# Fitting a nanobody to the helices of an NrfFG subunit

How do you grip a protein surface where greasy side chains sit among long, charged ones? This helical site on a subunit of the formate-dependent nitrite reductase complex NrfFG, from Pasteurellaceae, mixes methionine, leucine and phenylalanine with arginine and lysine. A binder has to cover the oily patches without stranding the polar groups beside them.

The target: MRSSKNKLRTDPNNAETWLQLGEAYVQNNEFDSALVAYSNAEKLSGSKPNILGLAATALYYQAGQQMTPKVEQLLNEALAKDKNEVSSLSLLATIALENRQYQQAGMYLQQLLDSGNAAVDRRSVIQRMKMLDFLQRGKKGQNP

The starting binder, a 112-residue nanobody: EVQLVESGGGLVQAGGSLRLSCVASGINIYDEFMAWYRQPPGNERDWVATIYVGIIVYADSVKGRFTVSRDNAKNTLYLQMNSLEPEDTATYYCWDEGNDIWGQGTLVTVSS

Predicted complex (target, then binder):
Amino acid sequence: MRSSKNKLRTDPNNAETWLQLGEAYVQNNEFDSALVAYSNAEKLSGSKPNILGLAATALYYQAGQQMTPKVEQLLNEALAKDKNEVSSLSLLATIALENRQYQQAGMYLQQLLDSGNAAVDRRSVIQRMKMLDFLQRGKKGQNP
Amino acid sequence: EVQLVESGGGLVQAGGSLRLSCVASGINIYDEFMAWYRQPPGNERDWVATIYVGIIVYADSVKGRFTVSRDNAKNTLYLQMNSLEPEDTATYYCWDEGNDIWGQGTLVTVSS
């Protein structure tokens, strides 16, 4: 058994494992549980930029994909502490794409790539850049 | 190897609803950049919606009426079409950007 839940049963004082569990909850649309996991990580390691960005992301989706004042506050705090914070830039790129703000989305995606941060999922960023380019070119697929 | 198969098309009255399916094989659709297109009779293929993971963008003509979703366990992309209009009559295709693969299409006819 390799689940983050099992590791936390034997060592509940592991902030990294709480973060992994929170991310798994977000992937399953369990945002309340994700926020609890991130709160536990914060209690153990402090309000680090990556925790703030992860919490902002969970809150954004919990609110029905809304930039609430709390989401904005967390993003501003995370980026003030680390201008290249991965979860925060990823969320801002997603929001920009959803709102068809293509120049702004491109800026965030490029900043993620240029950061050199190992936490960046470069394949995901490249795919979102392809989506951005596709939407800017008038949404024409290859005609037969 | 990679195949996309659309289904769920048919004849429906204006104001009605249909759900289209696109079943994929040879790829995992979870993190694929995919799209729905439609081709009205005698016309070019028109873009309907694009999806990557949780990011979905719709054409203005269908926004609010159509919803894209995914079932990862069934490796299936869906297009829920509500409040259908005669102008929605077309053959509907799913497309996978990564492999540049199209399905064979499914015909939707909206009668009024």
């Amino acid at each position: 058994m390799r689940s983050s839940k099992n590791k936390l049963r034997t060592d509940p004082n592991n902030a990294e494992t709480w973060l992994q569990l929170g991310e798994a909850y977000v992937q399953n649309n369990e945002f309340d549980s994700a926020l609890v996991a991130y709160s536990n990580a914060e209690k153990l390691s402090g309000s680090k930029p990556n925790i703030l960005g992860l919490a902002a992301t969970a809150l954004y989706y919990q609110a029905g994909q809304q930039m609430t004042p709390k989401v904005e506050q967390l993003l501003n705090e995370a980026l003030a502490k680390d201008k290249n914070e991965v979860s925060s830039l990823s969320l801002l790129a997603t929001i920009a794409l959803e709102n068809r703000q293509y120049q702004q989305a491109g800026m965030y995606l490029q900043q993620l790539l240029d950061s050199g941060n190992a936490a960046v999922d470069r394949r995901s960023v490249i795919q979102r850049m392809k989506m951005l380019d596709f939407l800017q070119r008038g949404k024409k697929g290859q005609n037969p | 190897e990679v195949q996309l198969v659309e289904s769920g098309g048919g004849l429906v009255q204006a104001g009605g609803s249909l759900r289209l399916s696109c079943v994929a094989s040879g790829i995992n659709i979870y993190d694929e950049f995919m799209a729905w297109y439609r081709q009205p009779p005698g016309n070019e293929r028109d873009w309907v919606a694009t999806i990557y993971v949780g990011i979905i963008v719709y054409a203005d003509s269908v926004k609010g009426r159509f919803t894209v979703s995914r079932d990862n366990a069934k490796n299936t992309l869906y297009l829920q079409m509500n409040s259908l209009e005669p102008e929605d009559t077309a053959t509907y295709y799913c497309w996978d950007e990564g492999n540049d693969i199209w399905g064979q299409g499914t015909l939707v006819t909206v009668s009024s």

Numbering runs sequentially along each chain, rather than by an antibody scheme. Every structure and effect on binding here is computed, and none is measured. Each design is compared with the current lead, initially the starting nanobody.

## CDR1 and CDR2 against the target's helices

The first design changes phenylalanine 33 to glycine in CDR1 and tyrosine 52 to phenylalanine in CDR2. Predicted binding is greatly reduced. Phe33 originally rests against the target's Lys130, Met131 and Phe134, and Tyr52 against its Ser124, Gln127 and Arg128. The variant has no reliable pose. Losing a whole ring is plausibly costly, but the two edits cannot be separated.

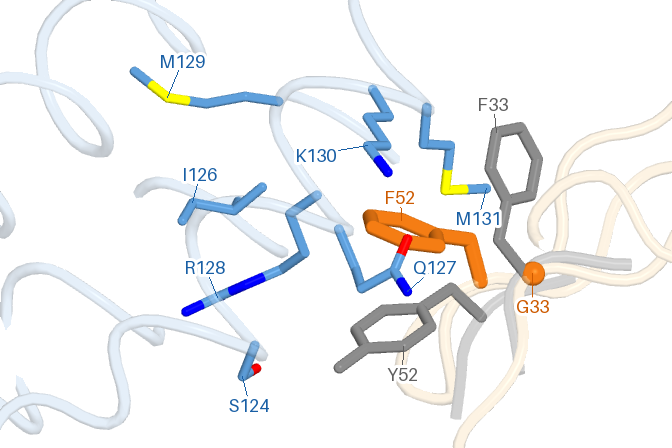
Phenylalanine 33 to glycine and tyrosine 52 to phenylalanine, laid onto the earlier pose near target Gln127, Arg128, Lys130 and Met131, with old side chains gray, new ones orange and target residues blue. Each close-up shows one of several predicted models, with close polar atoms joined by dashes; some don't hold up in repeat predictions, and the text doesn't count them.

Changing tyrosine 52 to histidine, on its own, ranks far worse. Again the model finds no convincing placement. A smaller, more polar ring may be a poor cover for the carbon stems of target Gln127 and Arg128.

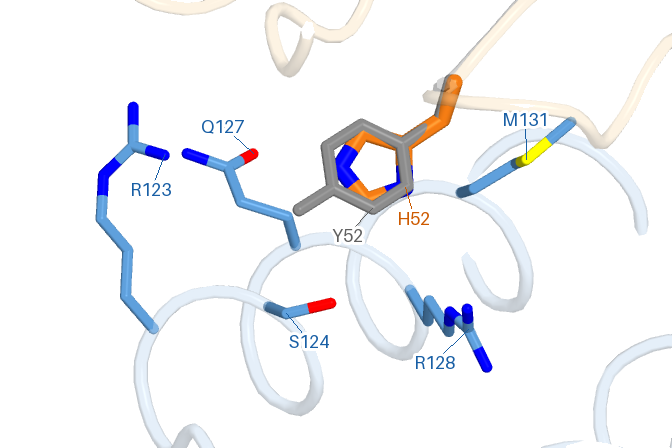
Tyrosine 52 to histidine, with target Ser124, Gln127 and Arg128.

Further along CDR2, changing isoleucine 55 to threonine is predicted to stabilize the complex greatly. Isoleucine touches the target's Thr94, Leu97, Arg128 and Met131. Threonine keeps the packing against Thr94, Leu97 and Met131 while hydrogen-bonding to Thr94 and Arg128, and the backbone of binder Asp31 gains a bond to target Arg123. A branched side chain with both a methyl and a hydroxyl seems to suit this half-polar pocket. This becomes the current lead.

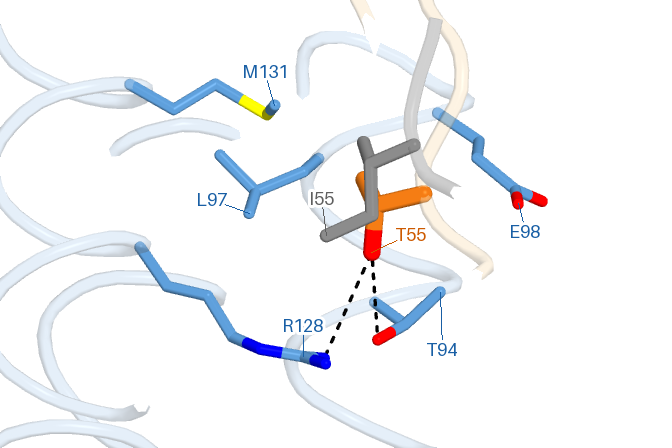
Isoleucine 55 to threonine, with target Thr94, Leu97, Arg128 and Met131.

With tyrosine 52 to lysine, the design comes out far behind in the prediction. No dependable pose emerges, possibly because the edit puts a positive charge beside target Arg128.

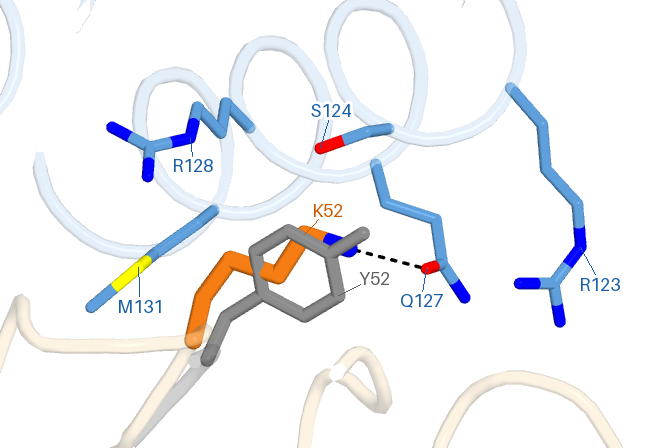
Tyrosine 52 to lysine, with target Arg123, Gln127 and Arg128.

Changing tyrosine 52 to valine improves the modelled interface. Valine gives up target Ser124, keeps Gln127 and Arg128, and reaches Met131. Binder Asp31 now leans against target Arg123 instead of bonding to it, and binder Thr55 loses its bond to Arg128. Compact hydrophobic contact apparently outweighs those losses, and Val52 joins Thr55 in the current lead.

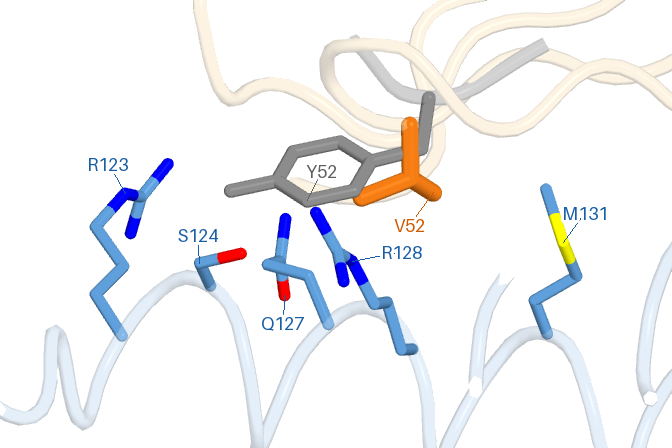
Tyrosine 52 to valine, with target Gln127, Arg128 and Met131.

## The CDR3 loop

Changing asparagine 99 to arginine leaves predicted binding essentially unchanged. Neither side chain makes lasting contact with the target, so the new charge probably just faces solvent. The edit is not kept.

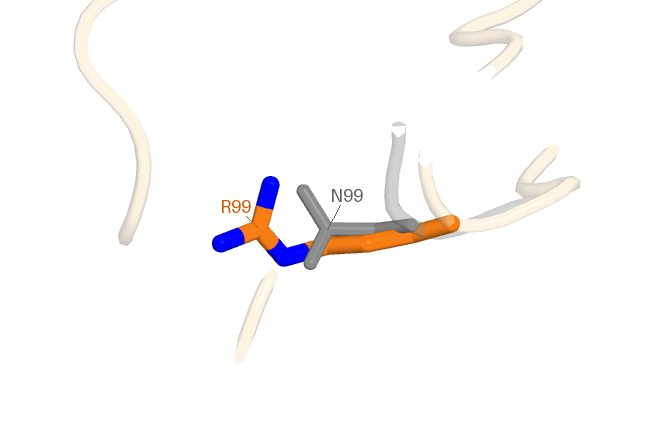
Asparagine 99 to arginine, with no target residue close enough to draw.

## The pocket at target Thr94 and Leu97

Back in CDR2, threonine 55 to methionine ranks far worse. Methionine touches the target's Ala93, Leu97, Arg128 and Met131 but forfeits the hydrogen bond to Thr94. Binder Val57 and Trp95 gain contacts, while Tyr30 leaves target Gln27 and the backbones of binder Gly54 and Tyr58 lose their bonds to target Tyr61 and Arg100. The longer side chain seems to shift the whole loop.

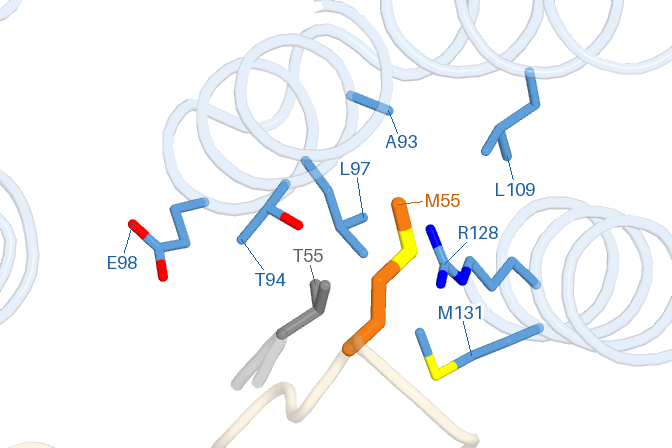
Threonine 55 to methionine, with target Ala93, Thr94, Leu97 and Met131.

Changing threonine 55 to glutamate is predicted to destabilize the complex severely. Glutamate retains threonine's contacts, including the bond to target Thr94, and adds a salt bridge to Arg128. Yet the surrounding gains and losses match those with methionine, which suggests that length matters more here than an attractive charge. Thr55 stays.

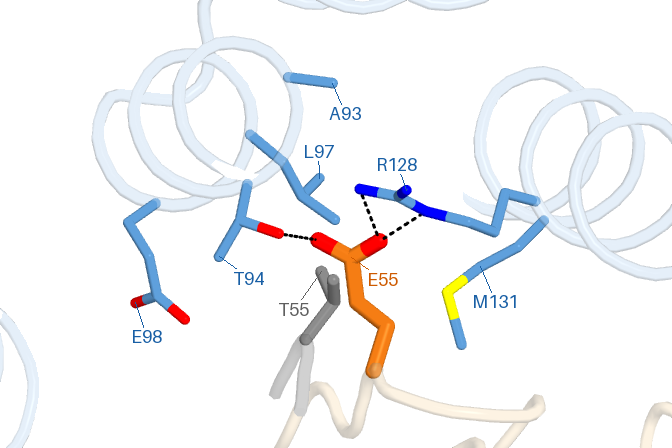
Threonine 55 to glutamate, with target Thr94, Leu97 and Arg128.

## CDR3 beside target Lys130

With glutamate 97 to tyrosine, the design ranks about level with the current lead. A salt bridge to target Lys130 gives way to ring packing against the same lysine, and binder Trp95 picks up target Phe134. The exchange looks roughly even.

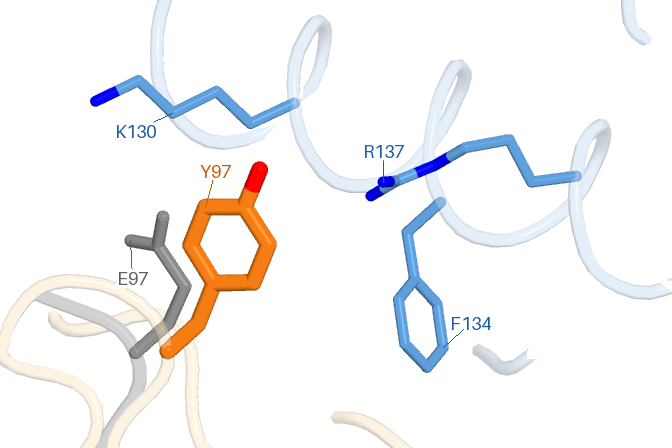
Glutamate 97 to tyrosine, with target Lys130 and Phe134.

Pairing glutamate 97 to tyrosine with glycine 98 to asparagine also leaves predicted binding about the same. The tyrosine now touches both Lys130 and Phe134 on the target, and Asn98 hydrogen-bonds to its Gln127 and Lys130, where glycine had no steady partner. These bonds may do little more than replace bonds to water. Neither edit is carried forward.

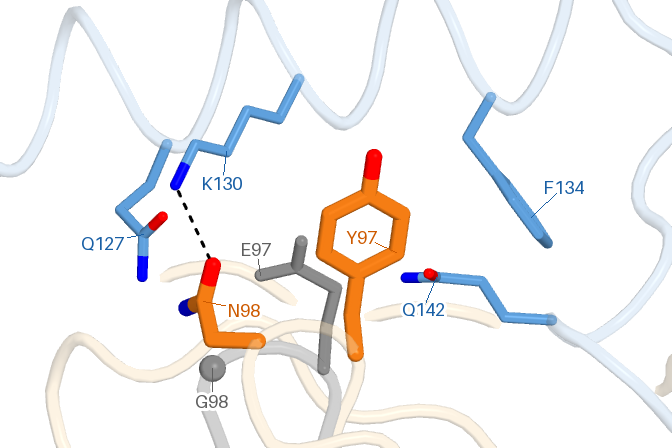
Glutamate 97 to tyrosine and glycine 98 to asparagine, with target Gln127, Lys130 and Phe134.

## The tip and flank of CDR2

The next design changes valine 53 to glutamate and glycine 54 to leucine, and predicted binding is improved. Valine only grazes the target's Ser124 and Arg128, whereas glutamate hydrogen-bonds to Ser124, despite lying near the like-charged Asp121. Leucine keeps glycine's backbone bond to target Tyr61 and adds side-chain contact with it. Elsewhere, binder Asp31 regains its backbone bond to target Arg123, and binder Asn72 bonds to target Asn28. Either edit could be responsible, and both enter the current lead.

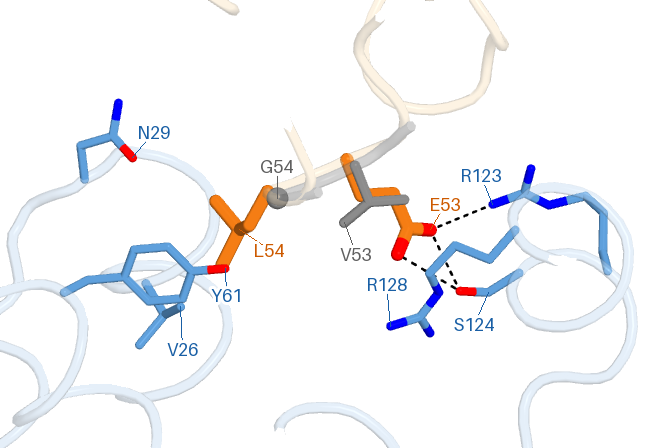
Valine 53 to glutamate and glycine 54 to leucine, with target Tyr61, Ser124 and Arg128.

Changing isoleucine 56 to glycine together with tyrosine 58 to tryptophan ranks worse. Position 56 still only brushes target Glu98, and position 58 keeps its backbone bond to Arg100. Binder Arg70 and Asn72 even gain backbone bonds to target Asn29 and Asn28, so the contacts do not explain the decline. Both edits are dropped.

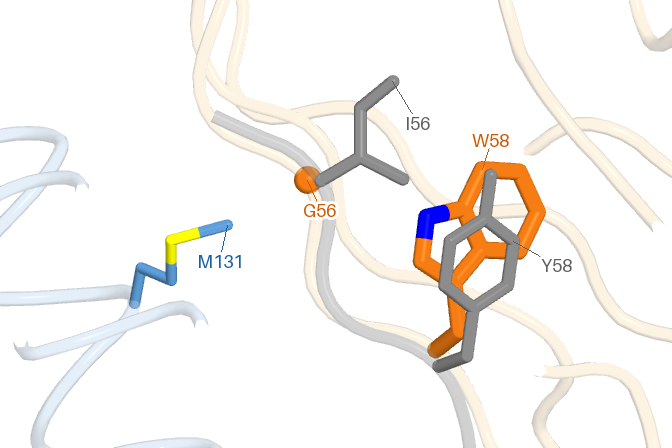
Isoleucine 56 to glycine and tyrosine 58 to tryptophan, with target Met131.

With glutamate 53 to leucine and threonine 55 to serine, the modelled interface deteriorates sharply. Leucine touches target Ser124 but cannot hydrogen-bond to it. Serine still bonds to target Thr94 and touches Met131, but without threonine's methyl it loses the packing against Thr94 and Leu97. Either loss could matter, and the current lead stands.

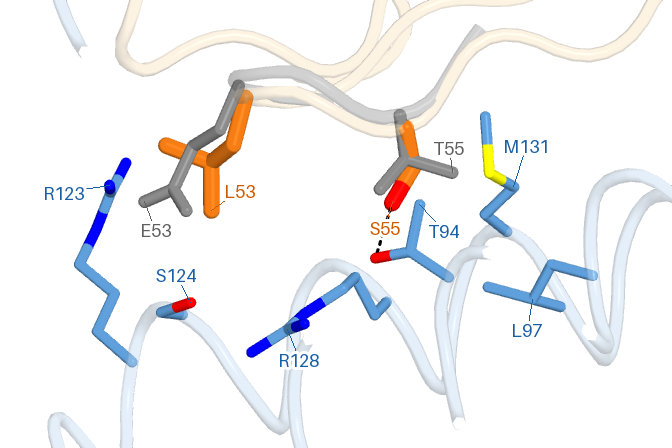
Glutamate 53 to leucine and threonine 55 to serine, with target Thr94, Leu97 and Ser124.

Changing valine 57 to asparagine puts the design behind in the prediction. Valine nestles against the target's Leu97, Arg100 and Leu135. Asparagine keeps only Leu135 as a packing partner and hydrogen-bonds to the Leu97 backbone, while binder Trp102 loses touch with target Pro144. A polar bond seems poor compensation for hydrophobic cover here, so Val57 remains.

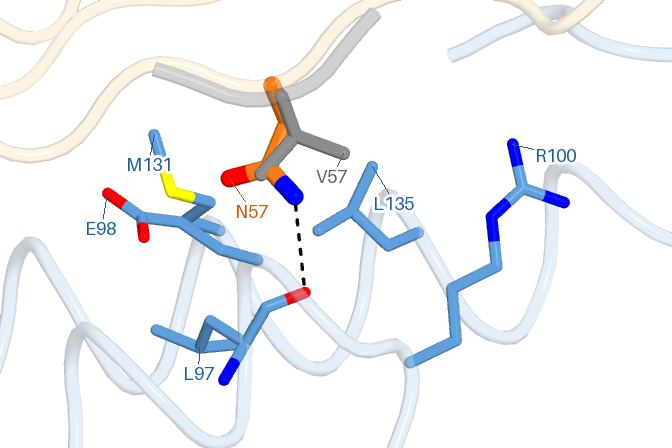
Valine 57 to asparagine, with target Leu97, Arg100 and Leu135.

Predicted binding falls steeply on changing leucine 54 to tyrosine. The new residue keeps both the packing and the backbone bond with target Tyr61 and also reaches target Thr57, while binder Thr55 regains its bond to Arg128. The ring may be too bulky, though the contacts show no clear cause. Leu54 is retained.

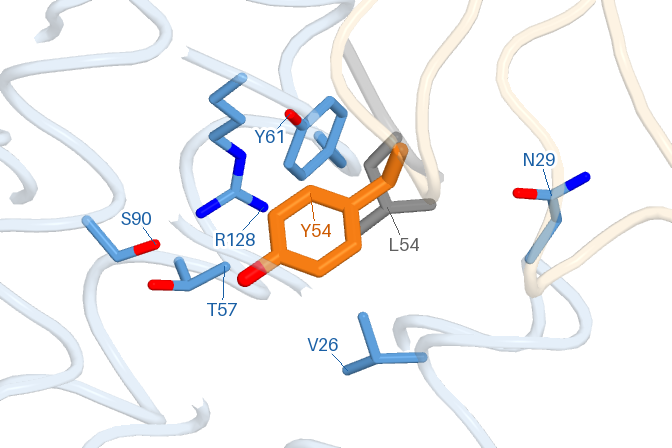
Leucine 54 to tyrosine, with target Thr57, Tyr61 and Arg128.

## CDR1 beside target Arg123

Changing aspartate 31 to histidine makes no real difference to predicted binding. Aspartate packs against target Arg123, forms a salt bridge with it, and bonds through its backbone to Arg123 and Gln127. Histidine keeps only the backbone bond to Gln127, suggesting that the arginine contacts contribute little.

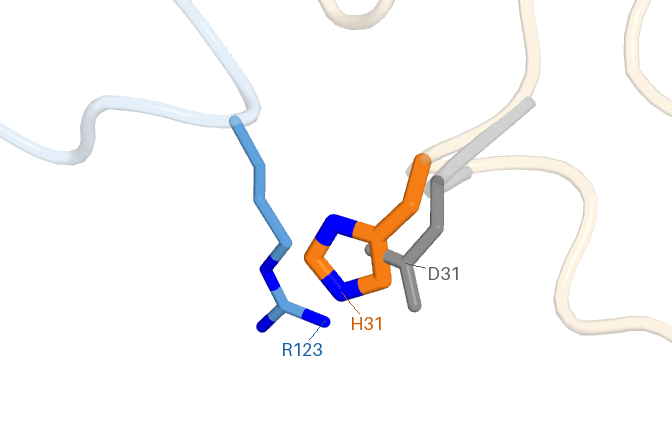
Aspartate 31 to histidine, with target Arg123.

Changing aspartate 31 to glutamine likewise ranks about the same. The backbone bonds to target Arg123 and Gln127 survive, while the salt bridge and packing disappear. The charge again appears dispensable, and neither replacement is adopted.

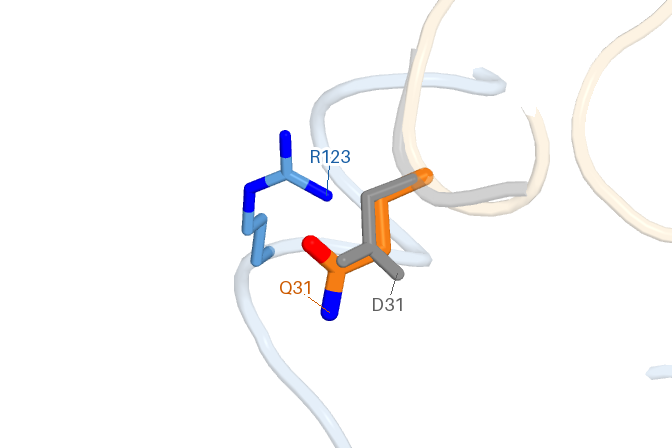
Aspartate 31 to glutamine, with target Arg123.

## What this target wants

The best design overall carries four CDR2 edits: tyrosine 52 to valine, valine 53 to glutamate, glycine 54 to leucine and isoleucine 55 to threonine. It ranks far better than the start, and its interface is predicted with confidence.

Its sequence: EVQLVESGGGLVQAGGSLRLSCVASGINIYDEFMAWYRQPPGNERDWVATIVELTIVYADSVKGRFTVSRDNAKNTLYLQMNSLEPEDTATYYCWDEGNDIWGQGTLVTVSS

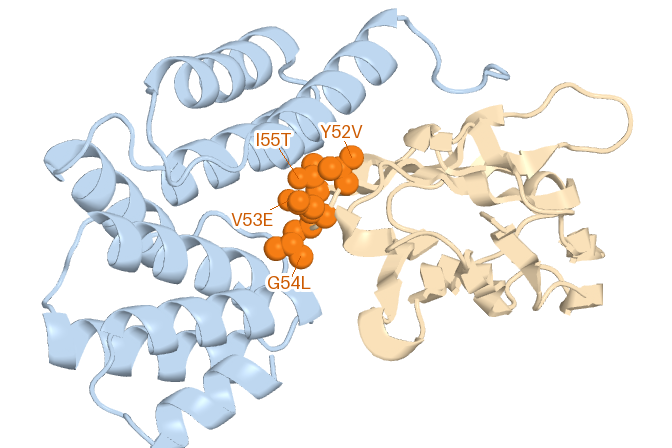
The final complex, with the target pale blue, the binder pale orange and side chains that differ from the start as orange spheres.

The predictions favor a closely fitted CDR2. Binder position 55 does best with threonine, short enough for the pocket and able both to bond to target Thr94 and to touch Leu97 and Met131. Small hydrophobic valines suit positions 52 and 57, against the target's Met131 and its leucines respectively. Glu53 and Leu54 are favored as a pair, meeting target Ser124 and Tyr61.

Around that loop, binder Phe33, Trp47 and Thr50 cover the patch around target Phe134, while Tyr58 and Asp60 hold target Arg100, though none of these is tested alone. Binder positions 31, 97, 98 and 99 tolerate the replacements tried, with no predicted gain.

The predictions argue against histidine or lysine at 52, tyrosine at 54, long side chains at 55 and asparagine at 57. On this surface, they favor side chains of the right size and polarity over an extra salt bridge.